The target is a WD40-repeat-containing domain from Paramecium, and the binder is a 92-residue minibinder.

Target sequence: MQQESSSDSFSYNLQNISFIKQETYCRAIALNNDNSILLTGNISIINVYQFKQGRLKLIQNLNKHKKGITTLNFIKSGYFFSGSDDSQIIMWQKYLINQTKYIQKLKNHSNSILCLILNYNENLLVSSSYDFSIKFWNLPFYNLKQWKLMQTITEHTQPVYGLSMNKEQNQIISCGYDSLILVIEYEKCQSLWIIKQKINVDQWGYRVCFINTHIFTFQPCLSTQLYIYILDQMSQQYRIHQKLPVKGGGQFCSSLFPSIFNHNNNIILIKNGSHINLIKFIAKQNNQKNEEYFFKLEQSINCKVDYYGIGNIFGTLSQDGNYLITWDAYSQQILIREYKNL

Starting binder sequence: GMEELFEDIFKHMRKVVKTGKNPLPHLHRINNFAQEIEPLLSEDDKKEFVKILRELFSEALEAHKKGDKKEIKKVFSKQLKKVEKFAEKVLQ

Computed backbone of the complex, before any changes:
Amino acid sequence: MQQESSSDSFSYNLQNISFIKQETYCRAIALNNDNSILLTGNISIINVYQFKQGRLKLIQNLNKHKKGITTLNFIKSGYFFSGSDDSQIIMWQKYLINQTKYIQKLKNHSNSILCLILNYNENLLVSSSYDFSIKFWNLPFYNLKQWKLMQTITEHTQPVYGLSMNKEQNQIISCGYDSLILVIEYEKCQSLWIIKQKINVDQWGYRVCFINTHIFTFQPCLSTQLYIYILDQMSQQYRIHQKLPVKGGGQFCSSLFPSIFNHNNNIILIKNGSHINLIKFIAKQNNQKNEEYFFKLEQSINCKVDYYGIGNIFGTLSQDGNYLITWDAYSQQILIREYKNL
Amino acid sequence: GMEELFEDIFKHMRKVVKTGKNPLPHLHRINNFAQEIEPLLSEDDKKEFVKILRELFSEALEAHKKGDKKEIKKVFSKQLKKVEKFAEKVLQ
Repeated sequence: MQQESSSDSFSYNLQNISFIKQETYCRAIALNNDNSILLTGNISIINVYQFKQGRLKLIQNLNKHKKGITTLNFIKSGYFFSGSDDSQIIMWQKYLINQTKYIQKLKNHSNSILCLILNYNENLLVSSSYDFSIKFWNLPFYNLKQWKLMQTITEHTQPVYGLSMNKEQNQIISCGYDSLILVIEYEKCQSLWIIKQKINVDQWGYRVCFINTHIFTFQPCLSTQLYIYILDQMSQQYRIHQKLPVKGGGQFCSSLFPSIFNHNNNIILIKNGSHINLIKFIAKQNNQKNEEYFFKLEQSINCKVDYYGIGNIFGTLSQDGNYLITWDAYSQQILIREYKNL
Repeated sequence: GMEELFEDIFKHMRKVVKTGKNPLPHLHRINNFAQEIEPLLSEDDKKEFVKILRELFSEALEAHKKGDKKEIKKVFSKQLKKVEKFAEKVLQ
């Protein structure tokens, strides 16, 4: 019997009995970089909470969207974006007392916003939608409050559920109901994003996530396995490297709740059905200087299906990796779990 | 309002009745609207609404797993009639 001494072992544990009941549908949660402000979607309203070491106090409500909130994303400076079923993206000011006005509405999509991502420099916003498109928005250096649409990609023929950008910020992956994964690369000579690879998957899914420059994950819907793709150096094509067993297979899963890779703890957060799967990523060099990659399902949290049999679970992982924050239709509670080394 | 939420549900259900395609994305959208309708209903009306939609989701999932497009259309057509009748009752 082998006993593992493991700085790799971890769990996200519920903090005491402290929780916030939210009986209304919450499909997006975001925590700012210093863990001081938590946002939740409350149907079409955004609730703003003070967050202090896992404790929540409601500060404000923001009521400018006409339909349900689908995405919430902080900028490092404390501004944030919201996306909605009303097809609009709104950029908000950071001091939101007294229902302050938004900074900008980004109006170009014709259906629900399904995913938003920002690059590290926060001058590129990428959006995907139920209208089948992926849109690229740029913040001009001489006008830091006026985002402009720069490019639209329409290769998907069905809703585009997931987006992820690699660490080098030169590639984006997308996934849609059309069972297509697009690898999209920035071409410096043309100053355009171009499709480098089209991957047909055997089962569509909602979530993709880059782990590093050359590795991404894809969660097929209803599947017992997470697919892990690695760039093949000879062909310059992403290929399946591994199909990792995960929990939640065979259960209906809802869209949204994007997958997150946390670099501090090397943890992949990914929802499947009624389960939240937390996977440890380890990269090691062997004696021959070849890099080997290991993936271990370390924790799976069963949040239960809703009354309709759907895994209606939403949440986020804090940027420092210390907090996992969720809402589920079964409990109707905002639950806060803290990271612990085991 | 609640009338608009029901019309959104009908739009998605009618699309699947017509095409037999993409039942899962449509079911997820129907679920979103149903979650918004539930707090607006009396407790008795809520029980009836949940029963109708649970049947839709259960039967549609079973038909989808089998790849049975005709059964998908049949399930959605049956349940659409029930939701329309329910909506007429609660919106009067």

Every structure and every binding outcome described here is computed from a modelled interface, and none has been measured.

Binding to the target is what is examined for the E38F variant, and the predicted result is a large loss relative to the current lead, which here is the starting design. Binder residue E38 sits on helix 2, where its side chain hydrogen-bonds to target Y308 and packs against the same ring. With F38 in its place, the model gives no placement reliable enough to read, so the new contacts cannot be described. A plausible inference is that a greasy ring is a poor substitute for a charged side chain at this position. The starting design remains the lead.

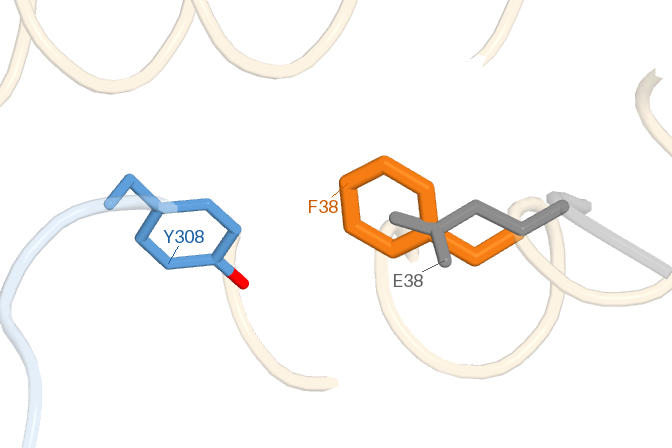
Close-up of E38F, with target residue Y308 drawn; the old side chain is gray, the new one orange and the target blue. Only one of the repeated predictions is pictured each time, with dashes for its possible hydrogen bonds; some don't hold up in repeat predictions, and the text doesn't count them.

The L27A mutation leaves the predicted hold of the binder on the target, versus the current lead, much tighter. L27 lies on helix 2 and packs against target F252. A27 still touches that ring, with a far smaller side chain. Around it, binder P25 now packs on W204, E38 on Y307 and R54 on Y308. The likely reason is size: a small residue may let the neighbouring side chains settle more closely on the target. L27A becomes the current lead.

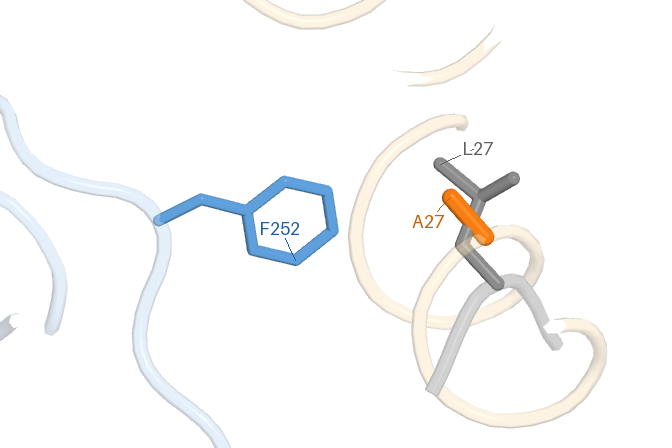
Close-up of L27A, with target residue F252 drawn.

What N22G/L24V/R29K/F49M does, basically, is reduce predicted binding, and by a wide margin. N22, in the loop before helix 2, hydrogen-bonds through its side chain to target Y177 and packs on it; G22 keeps only a hydrogen bond from its own backbone. On helix 2, L24 packs on F252, while V24 touches W204, Y206 and F252. K29 retains what R29 had, namely hydrogen bonds to N111 and S112 and packing on Y130. On helix 3, F49 and M49 both make only marginal contact with Y308. Elsewhere, A34 gains packing on Y308, but A27 loses F252, and H28 loses both its packing on S254 and its hydrogen bond to the backbone of S255. The four mutations are made together, so the loss cannot be assigned to any one of them. The L27A design stays in the lead.

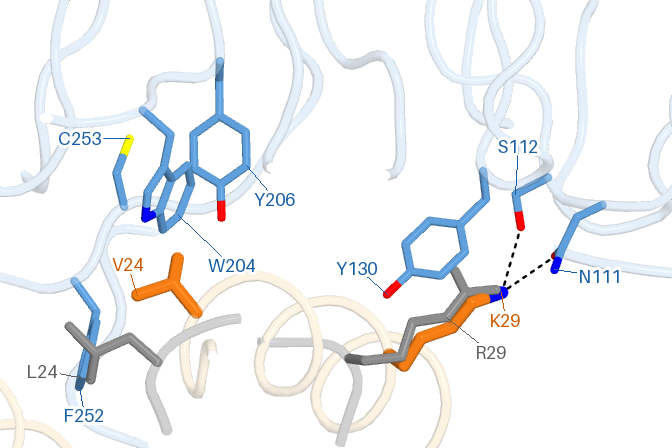
Close-up of R29K and L24V, with target residues N111, S112, Y130, W204, Y206, F252 and C253 drawn.

For the mutation set N22Y/L24M/E38Q/F57I, the predicted affinity flag reads down, strongly so. In the current lead, N22 hydrogen-bonds to and packs on Y177, L24 packs on F252, and E38 hydrogen-bonds to and packs on both Y307 and Y308. F57, on helix 3, packs on F252, Y308 and I310. None of the four replacements has a modelled position that can be trusted, so the contacts do not explain the result, nor can the mutations be separated. The lead is unchanged.

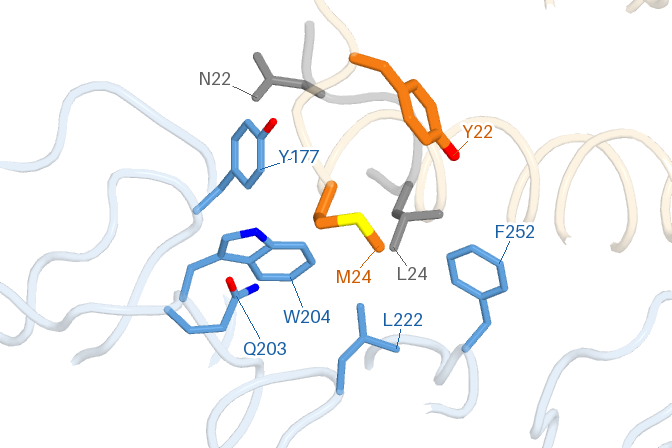
Close-up of L24M and N22Y, with target residues Y177, Q203, W204, L222 and F252 drawn.

Binding to the target is what is examined for the P25L variant, and the predicted result is a large gain over the current lead. P25 sits at the start of helix 2 and packs on target Y177 and W204. L25 gives up W204 but packs on Y130, P159 and Y177, and its backbone hydrogen-bonds to Y177. Leucine is a longer, more flexible nonpolar side chain than proline, which probably suits this largely aromatic patch. P25L joins L27A in the new lead.

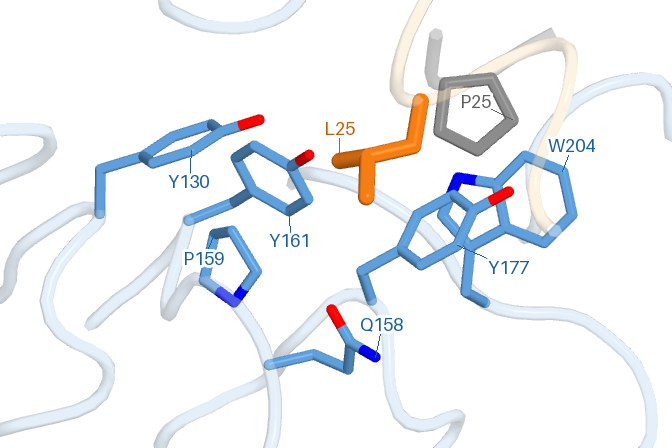
Close-up of P25L, with target residues Y130, Q158, P159, Y161, Y177 and W204 drawn.

The E38R mutation leaves the predicted hold of the binder on the target, versus the current lead, about as it was. E38 hydrogen-bonds to and packs on Y307 and Y308, whereas R38 keeps only packing on Y307. Meanwhile N31 and N32 gain hydrogen bonds to target Y25, and N32 also packs on it. These new contacts may offset the lost ones. Reversing the charge is thus tolerated in the model, so a negative charge does not appear to be essential here. The lead keeps E38.

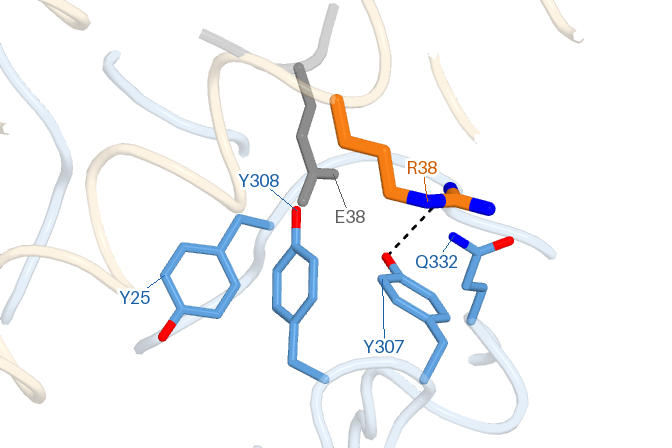
Close-up of E38R, with target residues Y25, Y307, Y308 and Q332 drawn.

What L61W does, basically, is reduce predicted binding by a large amount. L61, on helix 3, packs on target L222, and W61 does too. The differences lie elsewhere: L24 loses its packing on W204, L25 its backbone hydrogen bond to Y177, and A27 its packing on F252. Tryptophan is much bulkier than leucine, and the inference is that fitting it in disturbs the helix 2 contacts. The lead is unchanged.

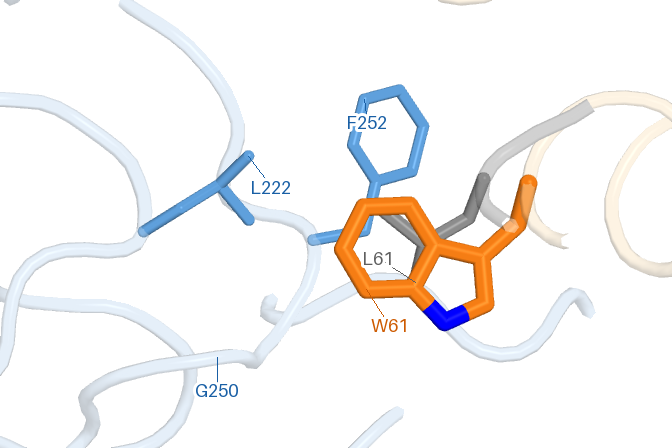
Close-up of L61W, with target residues L222, G250 and F252 drawn.

For the mutation K65L, the predicted affinity flag reads flat, with binding about the same as in the current lead. K65, further along helix 3, hydrogen-bonds to the backbone of target G250. L65 cannot replace that with its nonpolar side chain, and makes only slight contact with L222. The lysine's hydrogen bond therefore seems to contribute little to predicted binding. K65 stays in the lead.

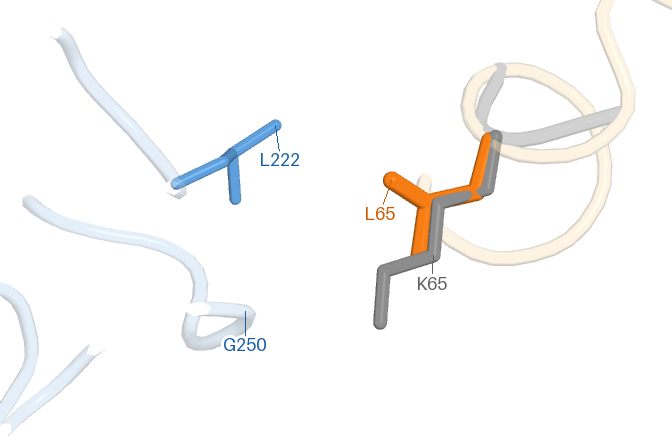
Close-up of K65L, with target residues L222 and G250 drawn.

Binding to the target is what is examined for the A27F/Q35M/V50K/R54Y variant, and the predicted result is a large loss relative to the current lead. F27 packs on F252, as A27 does. M35 keeps the packing of Q35 on Y25 and adds R27 and N312. On helix 3, K50 still packs on Y307 and Y308, as V50 does, while Y54 packs on Y307, Y308 and G309 but loses R54's hydrogen bond to the backbone of Y307. Binder N32 gains a hydrogen bond to target R27. Against this, H28 loses its contacts with S254 and the backbone of S255, and R29 loses its salt bridge with D85. More packing at the mutated positions does not rescue the design, and the damage cannot be traced to a single mutation. The lead stands.

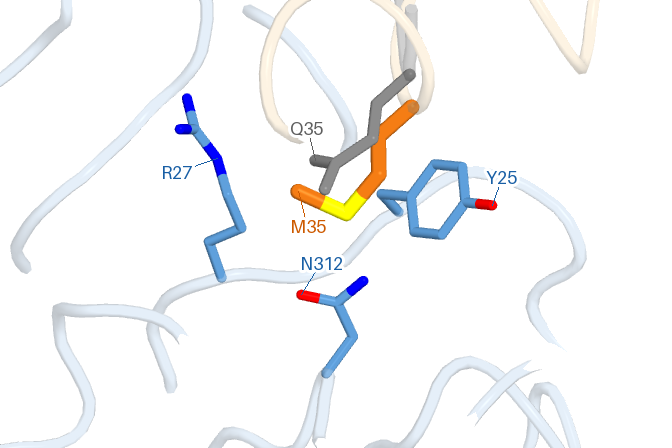
Close-up of Q35M, with target residues Y25, R27 and N312 drawn.

The F57Q mutation leaves the predicted hold of the binder on the target, versus the current lead, much looser. F57 packs on F252, Y308 and I310 from helix 3; Q57 reaches only I310. A27 also loses F252, and E38 loses its hydrogen bond to and packing on Y307. A new salt bridge between binder D8 and target K67 does not make up for this. The likely cause is polarity and shape, since a polar amide replaces a nonpolar ring among aromatic and aliphatic neighbours. F57 is retained.

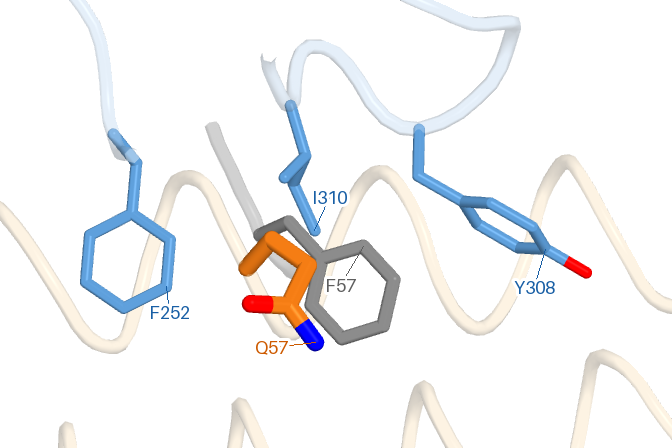
Close-up of F57Q, with target residues F252, Y308 and I310 drawn.

What N22D/L24M/H28D/L53M does, basically, is boost predicted binding, a plain gain over the current lead. Three of the replacements keep the listed contacts of the residues they replace: D22 packs on Y177, M24 on W204 and F252, and M53, on helix 3, on Y308. H28 packs on Y206 and S254 and hydrogen-bonds to both the side chain and the backbone of S255; D28 keeps the two hydrogen bonds and drops the packing. N31 and N32 gain hydrogen bonds to Y25, and N32 packs on it, while E38 loses its contacts with Y307 and Y308. The new contacts to Y25 may help, but the mutations come as a set and the credit cannot be divided. All four are carried forward.

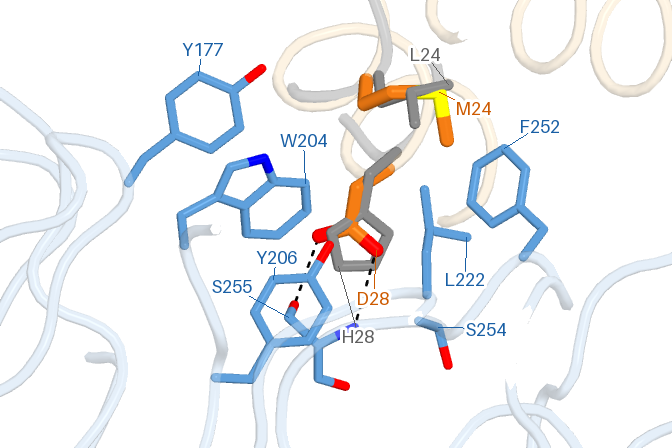
Close-up of H28D and L24M, with target residues Y177, W204, Y206, L222, F252, S254 and S255 drawn.

For the mutation L25M, the predicted affinity flag reads flat. M25 packs on Y130, P159 and Y177 and makes the backbone hydrogen bond to Y177, exactly as L25 does. Both side chains are nonpolar and of similar size, which fits the near-identical outcome. L25 stays in the lead.

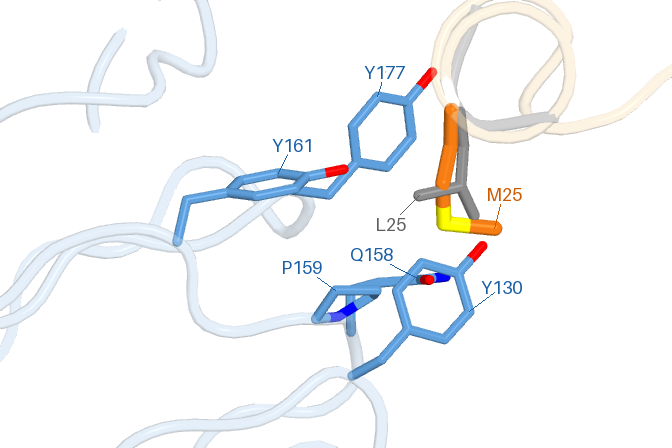
Close-up of L25M, with target residues Y130, Q158, P159, Y161 and Y177 drawn.

Binding to the target is what is examined for the N32T variant, and the predicted result is approximate parity with the current lead. N32, on helix 2, hydrogen-bonds to Y25 and packs on Y25 and R27. The smaller T32 keeps only the packing on Y25, while E38 regains packing on Y308. The hydrogen bond to Y25 therefore looks dispensable in the model. N32 is kept.

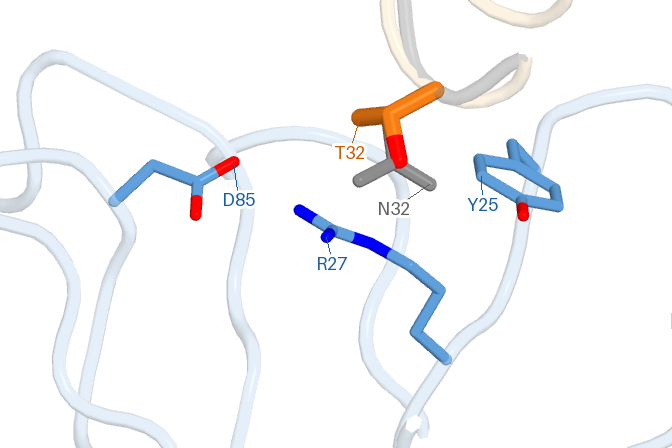
Close-up of N32T, with target residues Y25, R27 and D85 drawn.

The D22E mutation leaves the predicted hold of the binder on the target, versus the current lead, about as it was. Both acids pack on Y177, and the longer E22 adds a hydrogen bond to Q158. That extra contact brings no clear predicted benefit. D22 is kept.

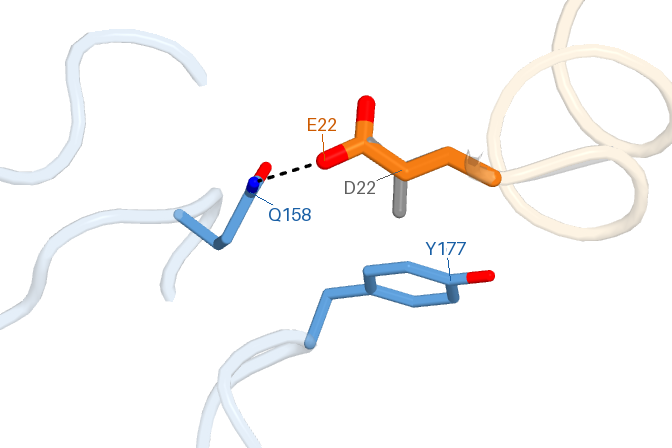
Close-up of D22E, with target residues Q158 and Y177 drawn.

What N32W does, basically, is leave predicted binding about where it was. W32 gives up N32's hydrogen bond to and packing on Y25, and instead packs on R27, T70, D85, L114 and L256. Binder E36 also gains a salt bridge with R27. The wider packing may simply balance what is lost at Y25. The lead keeps N32.

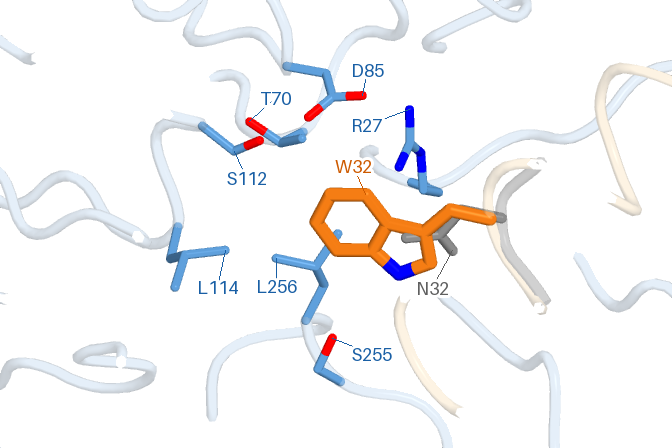
Close-up of N32W, with target residues R27, T70, D85, S112, L114, S255 and L256 drawn.

The best design overall is therefore the one carrying N22D/L24M/P25L/L27A/H28D/L53M, with predicted binding far better than that of the starting design.

Final binder sequence: GMEELFEDIFKHMRKVVKTGKDPMLHADRINNFAQEIEPLLSEDDKKEFVKIMRELFSEALEAHKKGDKKEIKKVFSKQLKKVEKFAEKVLQ

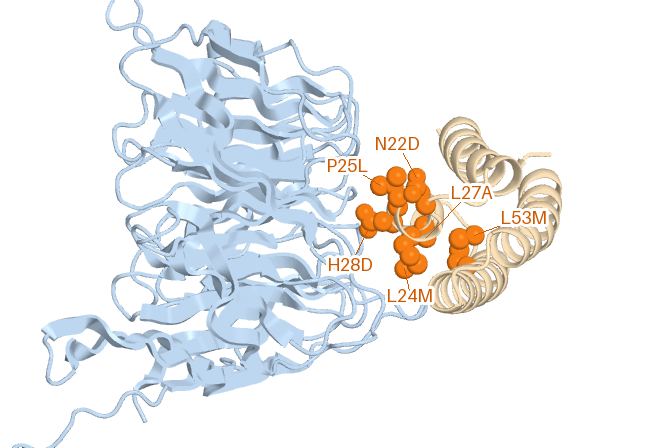
The whole final complex, with the target pale blue, the binder pale orange and the side chains that differ from the start shown as orange spheres.

Taken together, the predictions favor a binder that lays helix 2 and helix 3 across an aromatic-rich surface. Position 25 wants a flexible nonpolar side chain, leucine or methionine, against Y130, P159 and Y177. Position 27 wants to be small beside F252: alanine is strongly preferred to leucine, and phenylalanine appears only in a losing combination. Position 57 wants phenylalanine against F252, Y308 and I310; glutamine there is costly, and isoleucine is untested on its own. Position 61 favors leucine over tryptophan, even though both touch L222.

Near Y307 and Y308, position 38 accepts either charge but not phenylalanine. Aspartate at 22 and 28 and methionine at 24 and 53 belong to a favorable set, though their separate contributions are unknown; at 22, glutamate does as well as aspartate. Positions 32 and 65 are tolerant, so they offer room for change but little expected gain from the substitutions tried. What the predictions advise against is bulk at 61, a polar amide at 57, and judging a mutation by its own contacts alone, since several losses coincide with contacts disappearing elsewhere in the interface.